Mutating a nanobody against a DUF2442 domain-containing protein

An aspartate, its negative charge set between a valine and a leucine in a loop, was the most distinctive residue of the site. The target was a DUF2442 domain-containing protein from the PVC group, and the binder was a 120-residue nanobody. All structures and outcomes here were computed, not measured.

Target sequence: MMHFVKKVEYVNEYKLRLTFENGKVKIFDMEDRLRTAKNMFLPLKDIEFFKKVKCEEGTIVWPNGVDLCPDVLYKCSKDIPKEKKSKTIRKKATAKKPIHKRIPH

Starting nanobody: DVQLVESGGGLVQPGGSLRLSCAASGDISSLWRMGWYRQAPGKQRELVATITFIGRTNYADSVKGRFTISRDNAKNTVYLQMNSLRPEDTAVYYCNAGDAFLLPPDDGYWGQGTLVTVSS

Co-folded model of the target and the binder:
């Protein structure tokens, strides 16, 4: 089943935020994949070219015509971990070690 | 595995037409992009046209307006309609298919090629 992309946003480095038509939002990281890039993928190593990505017809595409399969984008992207509800932050535990400590005067 | 079988090549006069077909079989569930490349004697293989599963096309400048790529997803078959053929279109035409994200040196699957000769 194809999971089509509805929106793409540049985040940083080689990371893209993808919004899918089913409402899921995921981060797609291309850094490792671009390390061995060849042919039409080579220009994507240039970050200014990488940033020119657009969402078209259910996927993402770069100005040279390179695109990616929507299902690969869906399966290989990670859910956004920090955009969920805030958690209670554990307070820094101050260990009370010195129950054996005697304070002289 | 994916197997690609081209057909439709042959000898045709300048100005004529040919229709190439490429049928895919095997484990084809992830074939996003299919297309045609060609290689003339003594030259490097060059892109002719590609089409995605949803029908987005891309053409080399040298064939725009003369060639049309299409795809029948139910038959897992891609077609190249070649009109107004010229002698410089003479080449072995190769079908290519694969996931758009094939980043190791293996750029997907290739057929064995079908020869197109445009000559008087």
């Amino acid at each position: 089943m194809m999971h089509f992309v509805k929106k793409v946003e540049y985040v940083n480095e080689y990371k893209l935020r993808l919004t899918f038509e089913n409402g899921k939002v995921k981060i797609f990281d291309m850094e490792d994949r671009l390390r061995t890039a060849k042919n039409m993928f080579l220009p994507l190593k240039d970050i200014e070219f990488f940033k020119k990505v657009k969402c078209e017809e259910g996927t993402i595409v770069w100005p040279n015509g390179v695109d990616l399969c929507p299902d690969v984008l869906y399966k290989c992207s990670k859910d956004i971990p920090k955009e969920k509800k805030s958690k209670t932050i554990r307070k820094k535990a101050t260990a009370k070690k010195p129950i054996h400590k005697r304070i002289p005067h | 595995d994916v197997q690609l079988v081209e057909s439709g090549g042959g000898l045709v006069q300048p100005g004529g037409s040919l229709r190439l077909s490429c049928a895919a079989s095997g484990d084809i569930s992830s074939l996003w992009r299919m297309g045609w490349y060609r290689q003339a004697p003594g030259k490097q293989r060059e892109l002719v046209a590609t089409i995605t599963f949803i029908g987005r096309t891309n053409y080399a400048d040298s064939v725009k307006g003369r060639f049309t790529i299409s795809r029948d997803n139910a038959k897992n078959t891609v077609y190249l309609q070649m009109n107004s053929l010229r002698p410089e279109d003479t080449a072995v035409y190769y079908c290519n298919a694969g996931d758009a994200f094939l980043l190791p040196p293996d750029d997907g699957y290739w057929g064995q090629g079908t020869l197109v000769t445009v000559s008087s």

Numbering runs sequentially along each chain, not by an antibody scheme. Each step mutated the working design, meaning the best nanobody so far, and was compared with it.

Step 1. The mutations were W to E at position 32 in CDR1 and L to I at position 103 in CDR3. The starting nanobody had no reliable placement on the target, so neither old residue had assignable contacts. With both mutations, the binder was predicted to hold the target less firmly. The variant could not be placed either, so contacts offered no explanation, and it was dropped.

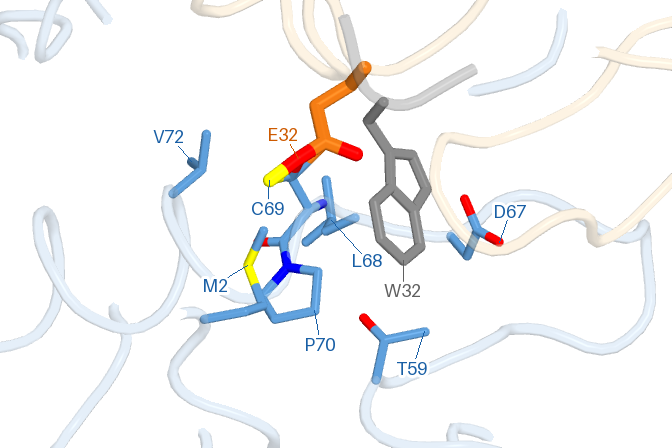
W to E at position 32, with the old side chain gray, the new one orange and target residues, including D67, L68, C69 and P70, blue. The close-ups each come from a single predicted structure, whose polar contacts are dashed; the description keeps to bonds found in a majority of the models.

Step 2. The mutation was N to Y at position 58 in CDR2, where the asparagine's partners were likewise unknown. The predicted effect on affinity was strongly beneficial, and this became the working design. The nanobody now took a defined position, with its Y58 against target M40. An aromatic ring offers methionine a broad surface that a short amide lacks, which probably helped seat the binder.

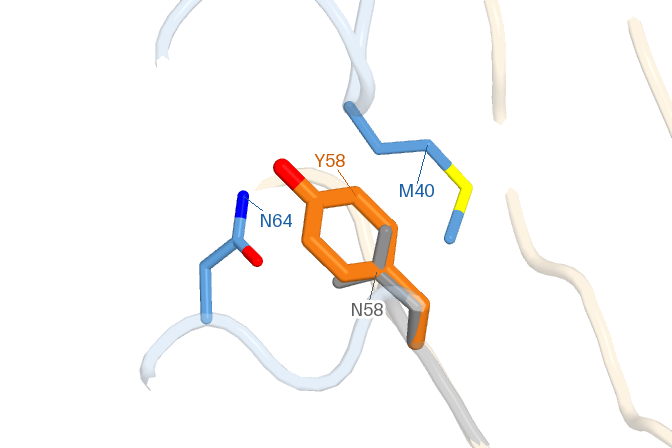
N to Y at position 58, with target M40 and N64.

Step 3. T to D at position 52 in CDR2 was paired with L to I at position 102 in CDR3. The threonine had grazed target D67, and the leucine target F41. Benchmarked against the working design, the variant ranked far lower for predicted binding and was discarded. It no longer docked reliably. Repulsion between the new aspartate and target D67 was a plausible cause, though neither mutation was tested alone.

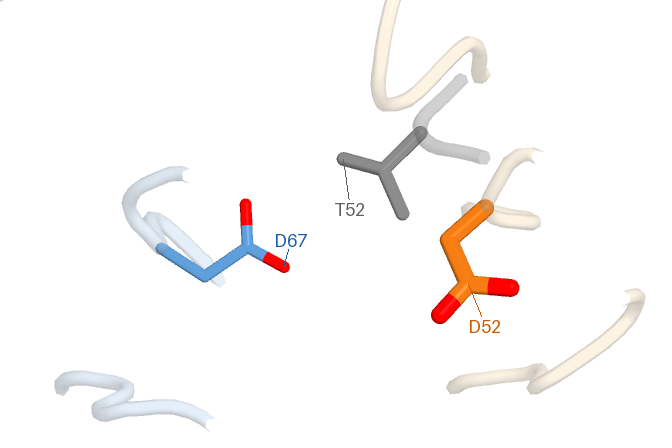
T to D at position 52, with target D67.

Step 4. The mutation was T to S at position 52, again replacing the threonine that grazed target D67. By prediction, it left the binder gripping the target more tightly, and it was carried forward. The serine hydrogen-bonded to D67, perhaps because its hydroxyl could turn more freely without the adjoining methyl group. Binder R33 moved its hydrogen bond from the backbone of target D67 to that of G65, while binder I54 settled against D67 and binder R56 lost its salt bridge there.

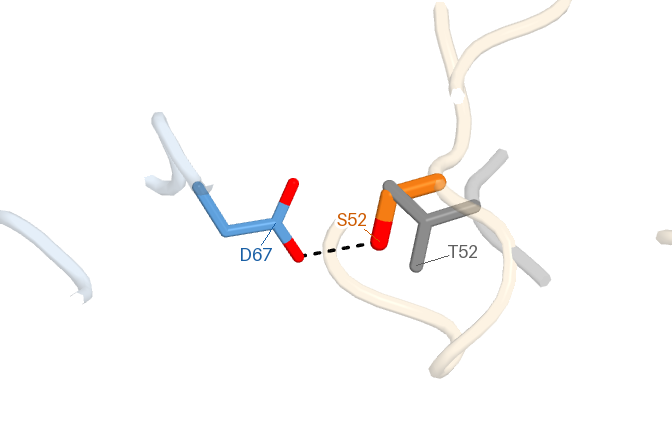
T to S at position 52, with target D67.

Step 5. CDR3 received F to Y at position 101 and L to P at position 102. The phenylalanine had nestled among target F28, M30, R33 and L68, while the leucine brushed F41. After these mutations, the binder showed a large loss in computed affinity, and neither was kept. The tyrosine lay against target R33 and hydrogen-bonded to it, and the proline just reached target N39. Binder L47 left N39, and binder R56 lost contacts with target E57 and D67. Proline's restricted backbone may have distorted the loop.

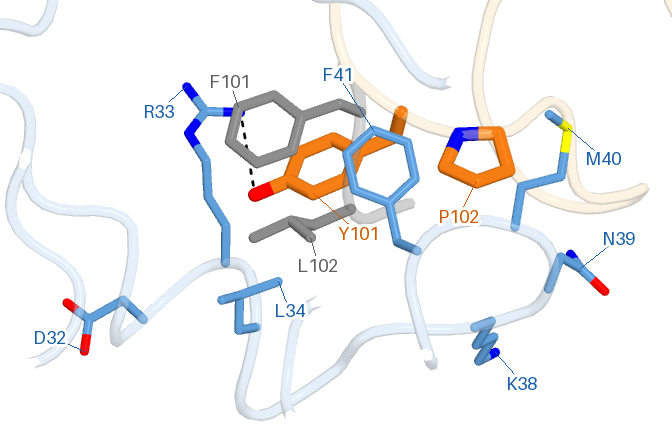
F to Y at position 101 and L to P at position 102, with target residues including R33, N39 and F41.

Step 6. The mutation was W to T at position 32. This CDR1 tryptophan had hydrogen-bonded to target D67 and lain across D67, L68, C69 and P70. With threonine, the binder was expected to hold the target far less firmly, so tryptophan stayed. The variant had no dependable placement. A small side chain probably could not replace an indole that both covered the loop and bonded to it.

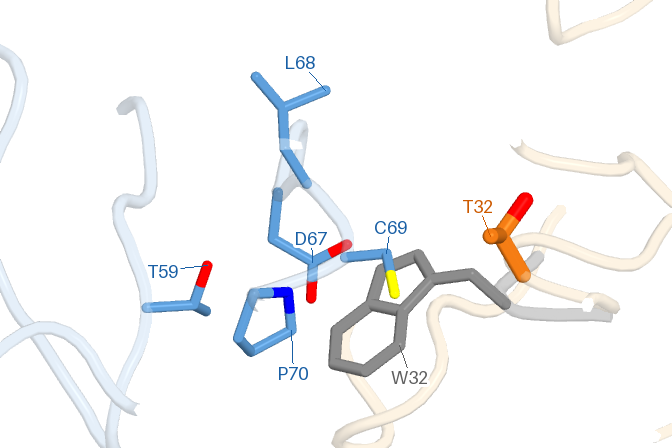
W to T at position 32, overlaid on the earlier complex, with target D67, L68, C69 and P70.

Step 7. The mutation was S to G at position 52, where serine had hydrogen-bonded to target D67. The modelled effect on affinity was detrimental, and serine was retained. Glycine scarcely reached D67, binder I54 and R56 stopped resting against it, and R56 lost its salt bridge to target E57. The missing hydroxyl was the likely reason, possibly along with a looser CDR2.

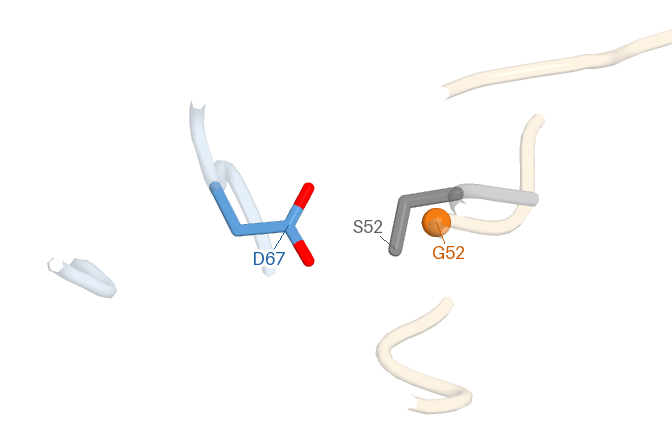
S to G at position 52, with target D67.

Step 8. The mutation was T to P at position 50 in CDR2, where threonine had lightly touched target M40. Against the working design, the variant ranked far lower for computed binding and was set aside. The proline had no stable contact, and the nanobody shifted. Its I28 met target M2, but its R33 lost target M40 and G65, and its L47 lost N39. Proline lacks a backbone NH and may have disturbed the structure supporting CDR2.

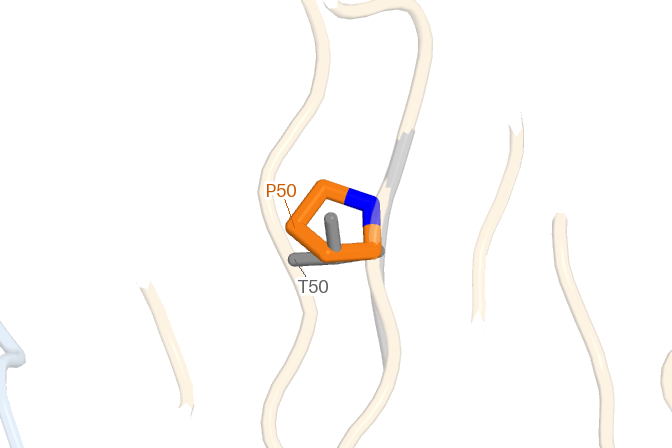
T to P at position 50, with no target residue near enough to draw.

Step 9. The mutation was L to R at position 102, replacing the leucine that brushed target F41. In the prediction, it left the binder attached about as tightly, and the working design stood. The arginine found no lasting partner, and binder F101 traded target L68 for C76. The leucine's marginal contact apparently cost little to lose.

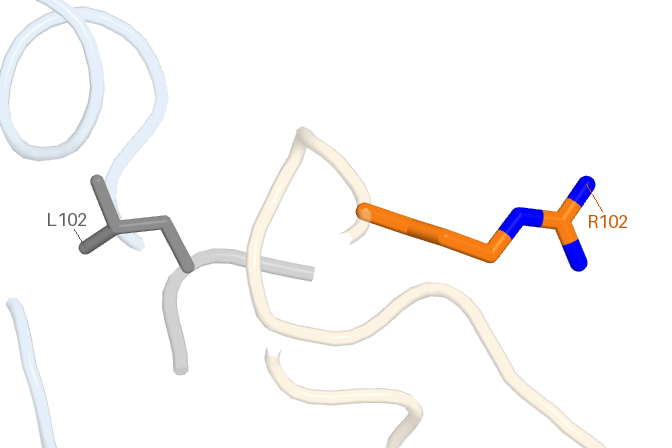
L to R at position 102, with no target residue within drawing range.

Step 10. I to T at position 54 in CDR2 came with D to V at position 99 in CDR3. The isoleucine had rested on target E57 and D67, and the aspartate on target V72. Afterward, the binder showed rough parity with the working design in predicted affinity, and the pair was not adopted. The threonine hydrogen-bonded to target D67, and the valine skimmed F41. Binder R56 regained its D67 salt bridge and binder I28 met target M2, while binder F101 lost target F28. Gains and losses may have cancelled.

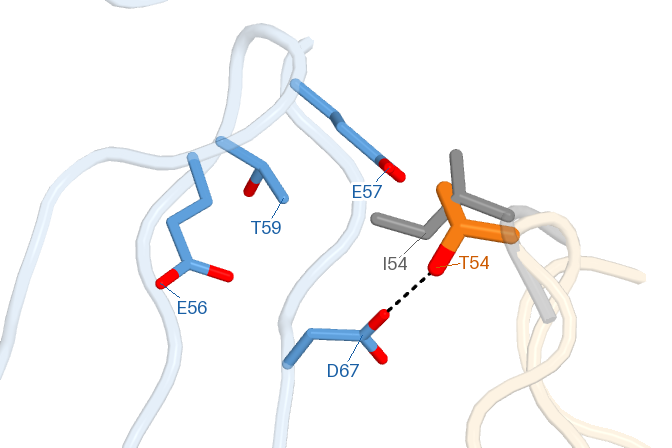
I to T at position 54, with target E56, E57, T59 and D67.

Step 11. The mutations were F to Y at position 101 and L to V at position 102. The phenylalanine had sat against target F28, M30, R33 and L68, with the leucine at the edge of F41. With this pair, the binder was predicted to hold the target about as firmly, and nothing was carried forward. The tyrosine lay on target V72, and the valine had no consistent contact. This variant differed from that of step 5 only at position 102, pointing to proline as the cause of that earlier loss.

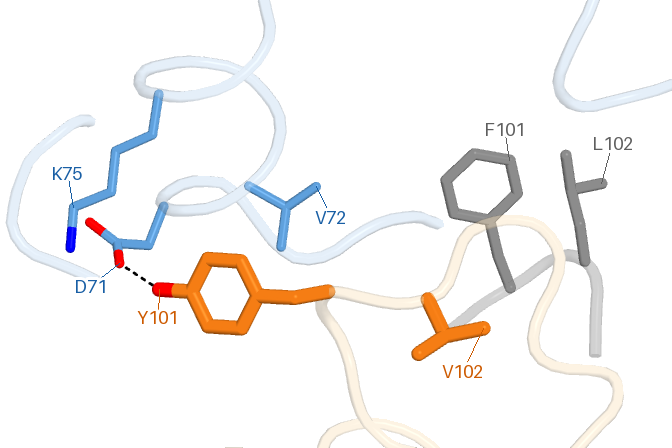
F to Y at position 101 and L to V at position 102, with target D71, V72 and K75.

Step 12. I to L at position 54 was combined with F to Y at position 101. The isoleucine had leaned on target E57 and D67, and the phenylalanine on target F28, M30, R33 and L68. The expected effect on affinity was beneficial, and both entered the working design. The leucine only skimmed target E57, T59 and D67, the tyrosine covered target V72 and C76, and binder R56 recovered its salt bridge to D67. Leucine may have given that arginine room, but the bridge had also returned in step 10 without a gain, and neither mutation could be credited alone.

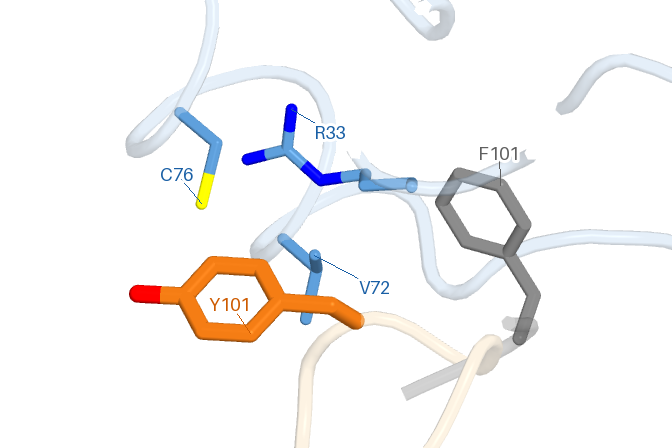
F to Y at position 101, with target R33, V72 and C76.

Step 13. The mutations were I to D at position 28 in CDR1 and S to N at position 52. The isoleucine had contacted target M2, and the serine had hydrogen-bonded to target D67. Compared with the working design, the variant ranked far lower for modelled binding and was dropped. The asparagine kept the hydrogen bond, but the aspartate had no steady partner. The nanobody moved, bringing its L47, F53 and Y58 onto target M40, M2 and N64, respectively, while its R33 lost M40 and G65. Either a charge beside target M2 or extra bulk at position 52 could have been responsible.

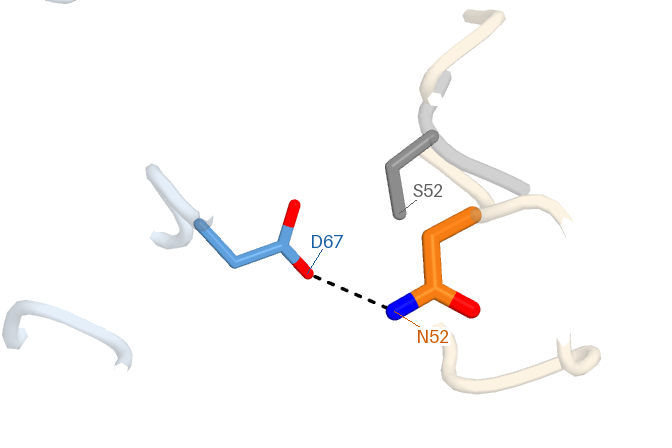
S to N at position 52, with target D67.

Step 14. S to H at position 52 came with Y to R at position 101. The serine had bonded to target D67, and the tyrosine had covered target V72 and C76. The pair was predicted to leave the nanobody binding much less tightly and was not kept. Histidine still hydrogen-bonded to D67, but arginine found no stable contact. The binder shifted, its P105 meeting target R33 while its W32 and its own R33 lost hydrogen bonds to target D67 and G65. Crowding near D67, loss of the aromatic contact, or both were likely causes.

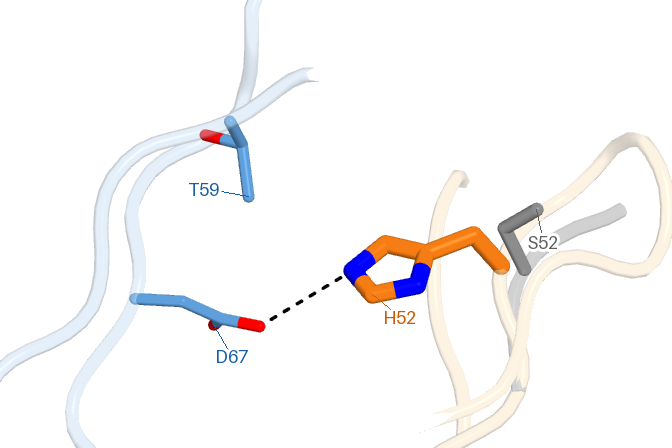
S to H at position 52, with target T59 and D67.

Step 15. The mutation was G to L at position 98 in CDR3, where glycine had made no persistent target contact. After it, the binder showed a large loss in expected affinity, so glycine remained. Leucine made no such contact either, yet the nanobody shifted and its L47 left target N39. Direct contacts explained little; the base of the loop may have needed glycine's small size or flexibility.

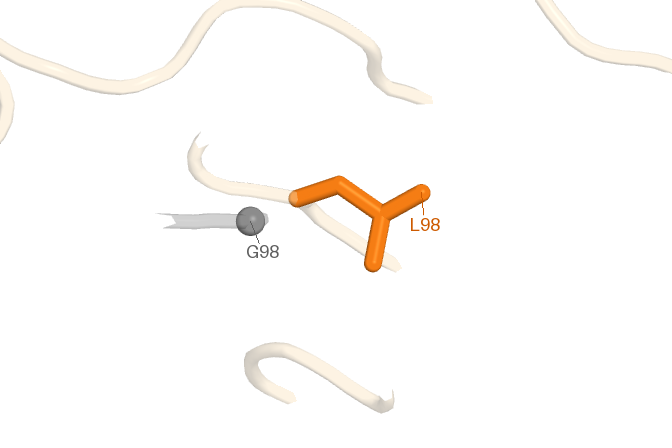
G to L at position 98, with no target residue close enough to show.

Step 16. The mutation was R to L at position 56 in CDR2. The arginine had formed salt bridges with target E56, E57 and D67 and rested on V61 and D67. With leucine, the binder was predicted to hold the target far less firmly, and arginine was kept. The leucine lay against target E57 and T59 in a shifted complex. Binder L54 reached target F4 and binder Y58 reached G65, but binder R33 and Y58 both lost target M40. Removing the positive charge probably released CDR2 from this acidic patch.

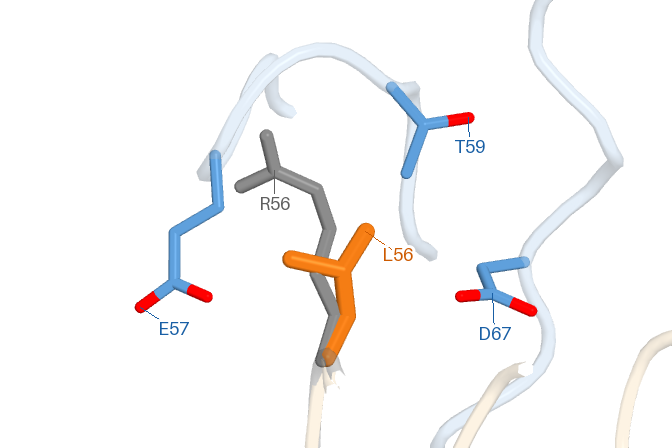
R to L at position 56, with target E57, T59 and D67.

The best design was that of step 12, with a confidently modelled interface and far better predicted binding than the start. It carried T to S at position 52, I to L at position 54, N to Y at position 58 and F to Y at position 101.

Final nanobody: DVQLVESGGGLVQPGGSLRLSCAASGDISSLWRMGWYRQAPGKQRELVATISFLGRTYYADSVKGRFTISRDNAKNTVYLQMNSLRPEDTAVYYCNAGDAYLLPPDDGYWGQGTLVTVSS

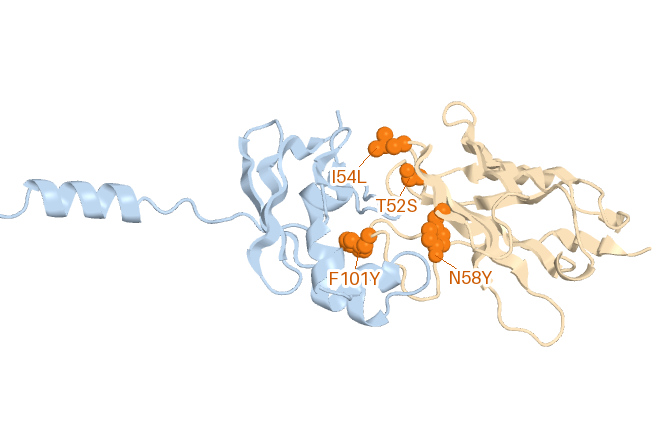
The final complex, with the target pale blue, the binder pale orange and side chains that differ from the start as orange spheres.

The predictions favored a binder that surrounded target D67 with hydrogen-bond donors and positive charge. That meant tryptophan at position 32 to cover the loop, a small serine at 52, and arginines at 33 and 56, the latter also reaching target E56 and E57. They also favored tyrosine at 58 against target M40 and, as a pair, leucine at 54 with tyrosine at 101, whose ring lay on target V72 and C76. Binder I28, L47, L102 and L103 completed the interface, although position 102 tolerated arginine.

The predictions disfavored threonine at binder position 32, leucine in place of the charge at 56, bulk at 98, glycine at 52, and proline at 50 or 102. Acidic or larger residues at 52 also fared poorly, though always alongside another mutation. A hydrogen bond to target D67 was not enough when the surrounding contacts were lost.